# Side-chain replacements in a minibinder against a 2'-5' RNA ligase family protein

The target was a 2'-5' RNA ligase family protein from the Patescibacteria group.

Target sequence: MNSTVQTTKEDTMRYFIAHLLNDSVAKYHHSLVYELSDRFDINISKGLFPTHFTIKAPFDTDDTTAIKNELEKFASVHYAPSFTIQNFGHFNKRVIFLDVSLNEILSTVVWDIQNTIKKIPGLSWGEHEPLKNLHITVTKNFDVTKFDAVWRYLTQKTAPLFELSFDNIALLRLENNVWTVDSIYYLNH

Starting binder sequence: MKITIEAKSYKELLEKAKEAAAELRANGDEIVIDIKADYPSGDSEEFQLYLDEDDDVEEALTDYLYR

All structures and changes in binding described here were predicted by computation, and none was measured.

## The binder's tail, second helix and third strand

The first step was p.Arg67Pro, at the binder's C terminus, where arginine lay against target Phe91 and made backbone hydrogen bonds to target His135 and Thr137. The variant ranked about level with the starting design, which remained the baseline, the design to beat. The binder shifted, and proline met target Phe16, Phe49, Pro58 and Trp179, with a backbone hydrogen bond to His52. One set of contacts had apparently been traded for another of similar worth.

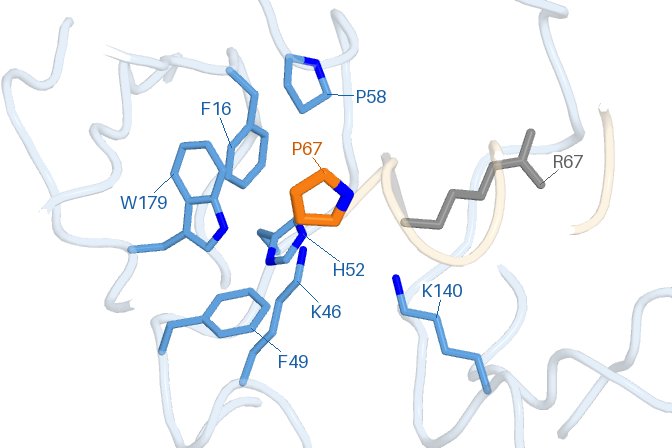
The p.Arg67Pro site with the old binder laid onto the new pose, showing the old side chain in gray, the new in orange, and target residues including Phe16, Phe49, His52 and Pro58 in blue. Each close-up shows one of several predicted models, with close polar atoms joined by dashes; the text counts only contacts that most of the models share.

Next came p.Tyr64Met in the second helix. The tyrosine had rested on target Lys140 and Asn141, with a backbone hydrogen bond to Lys140. This replacement was predicted to improve binding and entered the baseline. Methionine kept those contacts and also reached target Arg94, while binder Asp63 gained a salt bridge to that arginine and a backbone hydrogen bond to target Lys140. A slimmer, flexible side chain may have let the helix settle more closely.

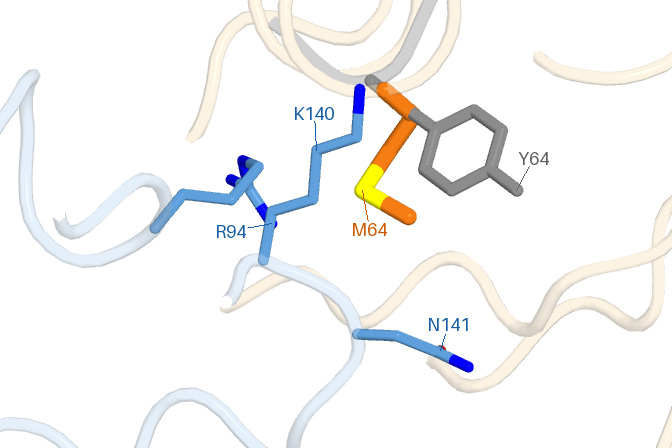
The p.Tyr64Met replacement beside target Arg94, Lys140 and Asn141.

In the third strand, p.Tyr50Phe removed the hydroxyl from a residue that touched target Phe142 and Asp143 and made a backbone hydrogen bond to target Arg94. The ranking hardly moved, and tyrosine stayed. Phenylalanine made the same contacts, suggesting that the hydroxyl added little.

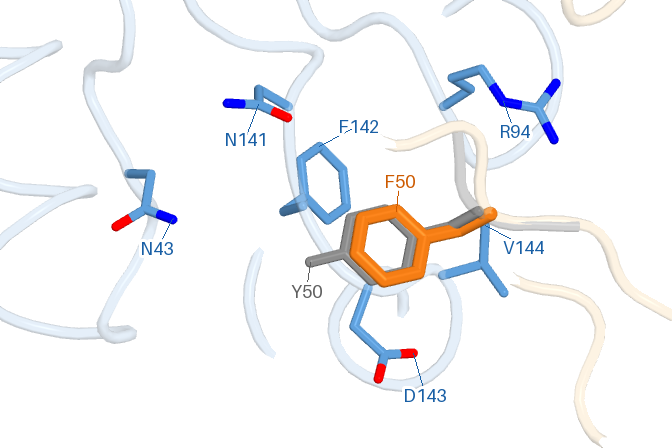
The p.Tyr50Phe replacement among target residues including Arg94, Phe142 and Asp143.

On the same strand, p.Gln48Asn shortened a side chain that only grazed target Asn141. It scored about even with the baseline and was set aside. The new residue formed a backbone hydrogen bond to target Asn141, evidently without much net benefit.

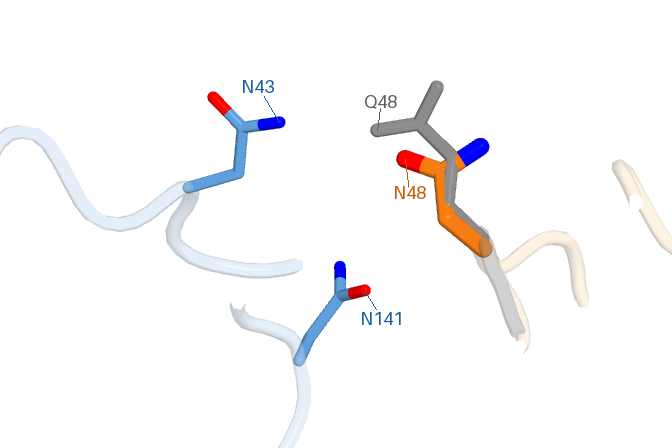
The p.Gln48Asn replacement with target Asn43 and Asn141.

The following step repeated p.Arg67Pro, now alongside binder Met64. Here arginine contacted target Phe91 and His135, with backbone hydrogen bonds to His135 and Thr137. The result was a predicted gain, and proline was carried forward. In a shifted pose, it nestled against target Phe16, Phe49, Thr54 and Pro58, its backbone hydrogen-bonding to His52 and Thr54. Binder Asp43 gained salt bridges to target Arg14 and Lys46, although a few contacts in that region were lost.

Proline's compact, nonpolar ring plausibly suited the aromatic patch. Since it had reached that patch before without benefit, the gain may have depended on how the rest of the binder settled.

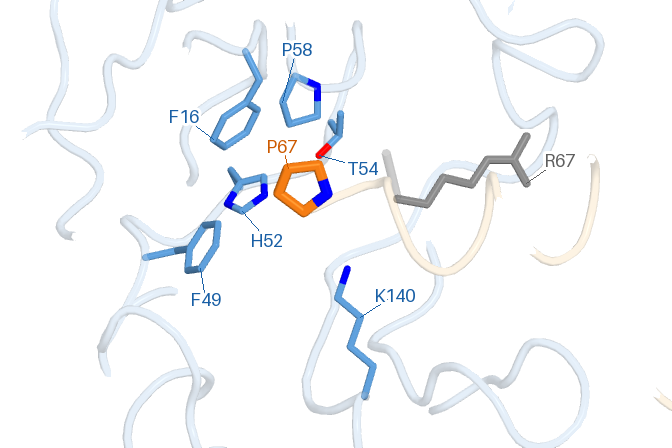
The p.Arg67Pro site near target Phe16, Phe49, His52, Thr54 and Pro58, with the old binder laid onto the new pose.

## Acidic residues facing target Arg94 and His128

The replacement p.Asp55Trp put a large aromatic group in a binder loop, where aspartate had formed a hydrogen bond to target Asn92 and a salt bridge to target Arg94. It scored far below the baseline and was discarded. Tryptophan found no lasting contact with the target, and the binder moved. Binder Glu59 took over both of the aspartate's partners, but binder Asp43 lost its salt bridges. The small acidic side chain had probably helped hold the whole pose.

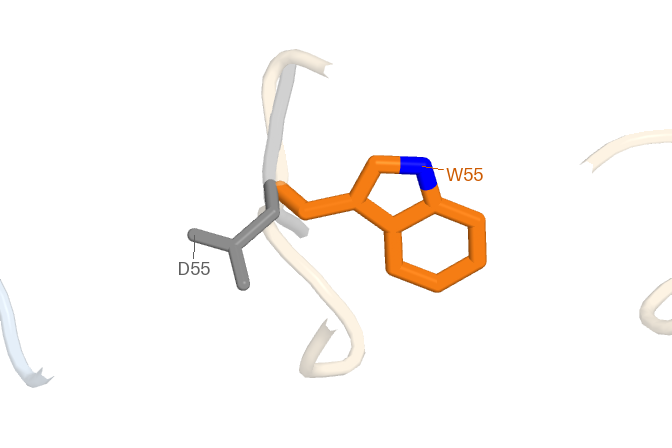
The p.Asp55Trp site with the old binder laid onto the new pose and no target residue near enough to draw.

With p.Glu59Tyr, a helix residue that leaned on target His128 became aromatic. The design ranked worse, so glutamate was retained. Tyrosine kept the contact and added a hydrogen bond to the histidine, yet binder Asp43 again lost its salt bridges to target Arg14 and Lys46. That distant cost may have outweighed the local bond.

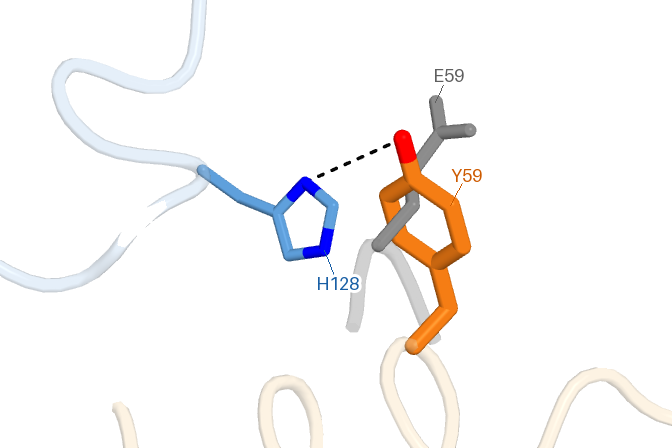
The p.Glu59Tyr replacement next to target His128.

## The binder's second and third strands and their connecting loop

One step combined two replacements, p.Tyr39Phe + p.Ser41Asn. Binder Tyr39 had lain against target Arg14, while binder Ser41 touched target Thr12 and Met13 and hydrogen-bonded to target Asp60. The pair scored above the baseline, and both were kept.

Phenylalanine only brushed target Arg14, and asparagine preserved the bond to target Asp60, so the local contacts did not explain the result. Elsewhere, binder Val32 met target Val144, binder Tyr66 met target His135, and binder Glu46 made a backbone hydrogen bond to target Asn141, while binder Pro67 left target Phe49. These adjustments may have helped, but neither replacement could be credited alone.

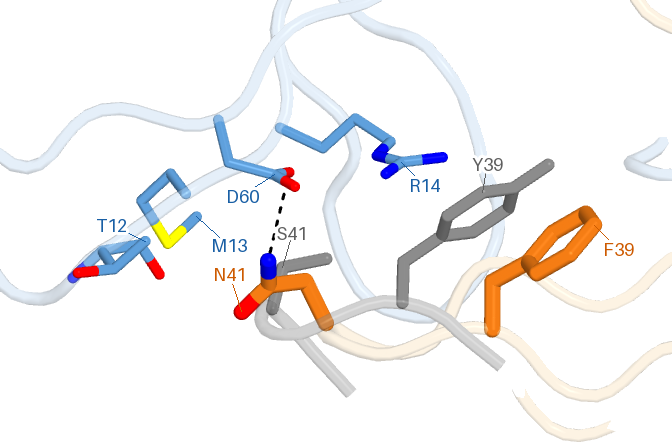
The p.Tyr39Phe + p.Ser41Asn pair with target Thr12, Met13, Arg14 and Asp60.

The next replacement, p.Ser44Phe, changed a serine that bonded to target Lys46 and Asn177 through its backbone and to Asn177 through its hydroxyl. Predicted binding was essentially unchanged, and the baseline stood. Both backbone hydrogen bonds survived, so the side-chain bond appeared dispensable.

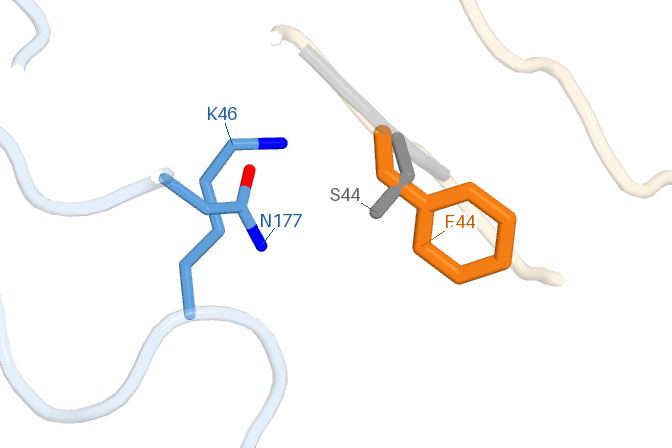
The p.Ser44Phe replacement beside target Lys46 and Asn177.

Then p.Tyr50Phe was tried again. By now the tyrosine sat against target Asn92, Lys93 and Val144, still with its backbone hydrogen bond to Arg94. The two designs ranked about equally, and tyrosine remained. Phenylalanine reproduced every contact, implying that the hydroxyl mattered little in these surroundings too.

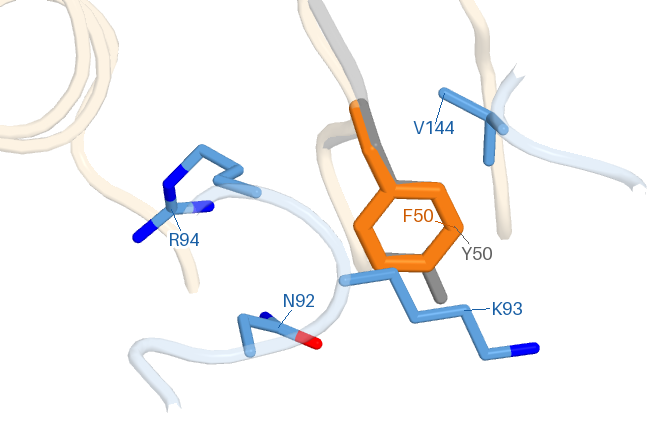
The p.Tyr50Phe replacement with target Asn92, Lys93, Arg94 and Val144.

With p.Ser44Asp, a negative charge took the place of the serine bonded to target Lys46 and Asn177. Neither a gain nor a loss was predicted, and the change was dropped. Aspartate kept only the backbone hydrogen bond to the lysine and formed no salt bridge with it. Small, aromatic and acidic residues had now fared alike here, as might be expected of a position that worked mainly through its backbone.

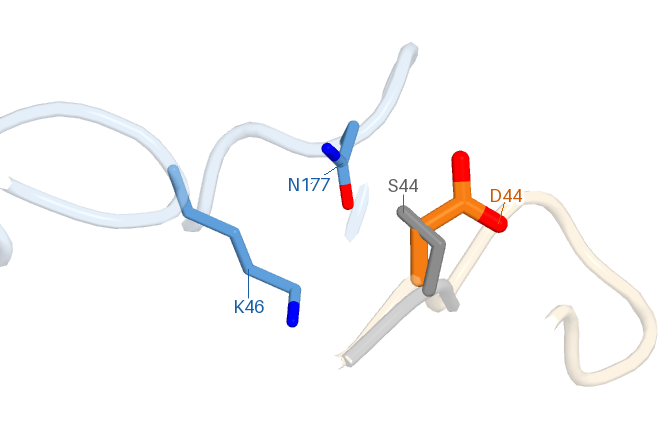
The p.Ser44Asp replacement beside target Lys46 and Asn177.

## The helix face and the polar contacts of the strand and loop

Back in the second helix, p.Glu59Pro replaced the glutamate resting on target His128. The variant scored on a par with the baseline and was not adopted. Proline still touched the histidine, though binder Asp56 lost its hydrogen bond to it, and binder Pro67 gained contact with target Thr54. The charge at position 59 thus seemed unnecessary, and the earlier predicted loss with tyrosine more likely reflected its bulk or its distant effects.

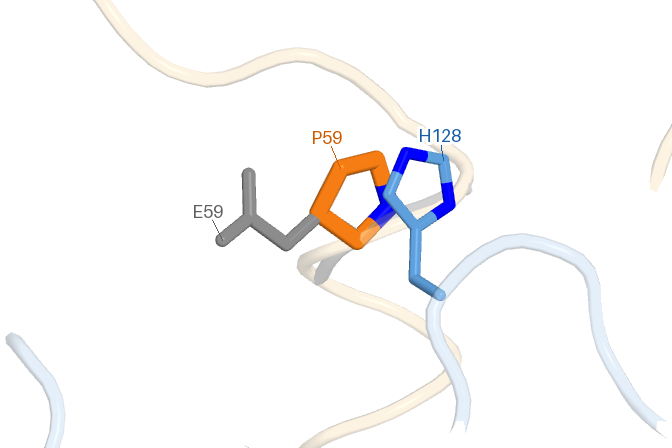
The p.Glu59Pro replacement next to target His128.

One helical turn along, p.Asp63Gln altered a residue that contacted target Phe91 and formed a salt bridge with target Arg94. This design ranked better and became the baseline. Glutamine held the arginine through a hydrogen bond, stayed against the phenylalanine and also reached target Leu131, whose backbone gained a hydrogen bond from binder Tyr66. A close approach of like charges, binder Glu58 and target Glu127, disappeared too. The longer, neutral side chain probably added packing while still giving the arginine a polar partner.

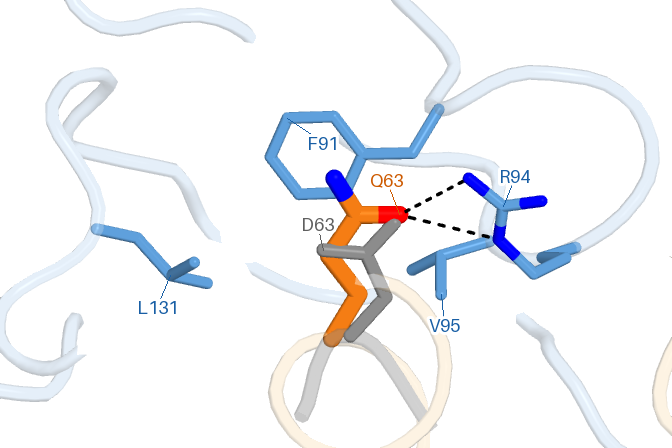
The p.Asp63Gln replacement among target Phe91, Arg94, Val95 and Leu131.

In the third strand, p.Glu45Val removed a glutamate that formed a salt bridge with target Lys46. The ranking stayed much the same, as did the baseline sequence, which kept its glutamate. Valine made scant contact with the lysine. The bridge may have been expendable because binder Asp43 also paired with that residue.

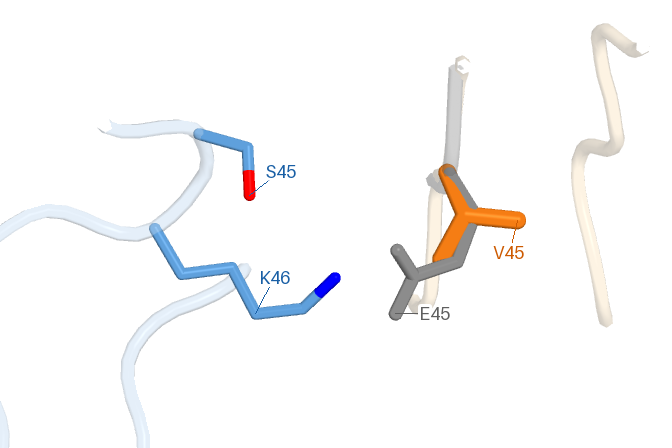
The p.Glu45Val replacement with target Ser45 and Lys46.

Another step joined p.Asn41Glu + p.Gln63Met. Binder Asn41 had touched target Thr12 and hydrogen-bonded to target Asp60, while binder Gln63 lay against target Phe91 and Leu131 and hydrogen-bonded to target Arg94. Together they were predicted to impair binding severely, and neither was kept.

Glutamate still touched the threonine but lost the bond to target Asp60, whose negative charge it would be expected to repel. Methionine contacted target Phe91, Arg94, Val95 and Leu131 but made no hydrogen bond to the arginine. Binder Tyr66 also lost its bond to target Leu131, and binder Glu58 again approached target Glu127. The missing polar contacts were a likely cause, although the blame could not be divided between the replacements.

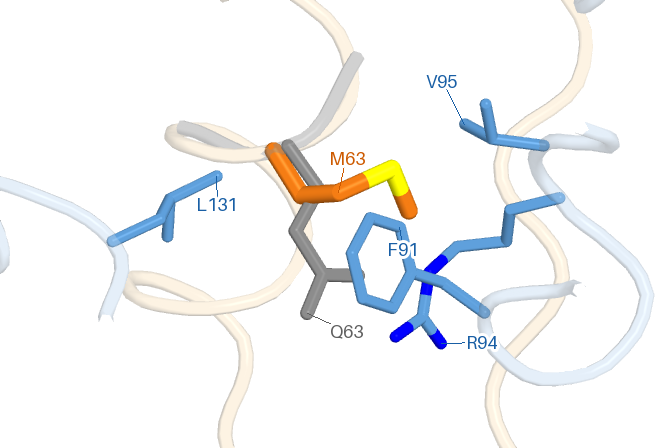
The p.Gln63Met replacement among target Phe91, Arg94, Val95 and Leu131.

## The interface as a whole

The best design carried p.Tyr39Phe + p.Ser41Asn + p.Asp63Gln + p.Tyr64Met + p.Arg67Pro. It ranked far better than the starting design, and its interface was predicted with confidence.

Final binder sequence: MKITIEAKSYKELLEKAKEAAAELRANGDEIVIDIKADFPNGDSEEFQLYLDEDDDVEEALTQMLYP

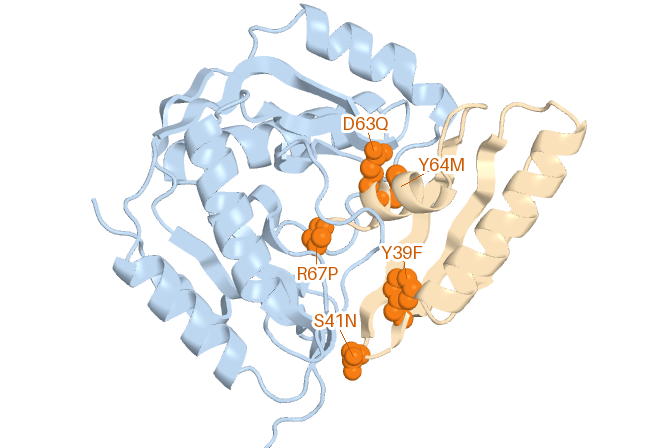
The whole final complex, with the target in pale blue, the binder in pale orange and the side chains that differ from the start as orange spheres.

At the binder's C-terminal end, the predictions favored close packing combined with hydrogen bonds. That meant glutamine at 63 between target Phe91, Arg94 and Leu131, flexible methionine at 64 against target Arg94 and Lys140, and, with that methionine present, proline at 67 against target Phe16 and Pro58. Binder Tyr66 made broad contact nearby but was never varied.

Elsewhere, they favored a small acidic residue at 55 facing target Asn92 and Arg94, and poses that kept binder Asp43 paired with target Arg14 and Lys46. A neutral hydrogen-bonding residue at 41 appeared to suit target Asp60, though it was only changed in paired steps. Binder positions 44, 45, 48 and 50 tolerated the replacements tried. The predictions argued against bulky aromatics at 55 or 59, and against giving up the hydrogen bonds at 41 and 63 together.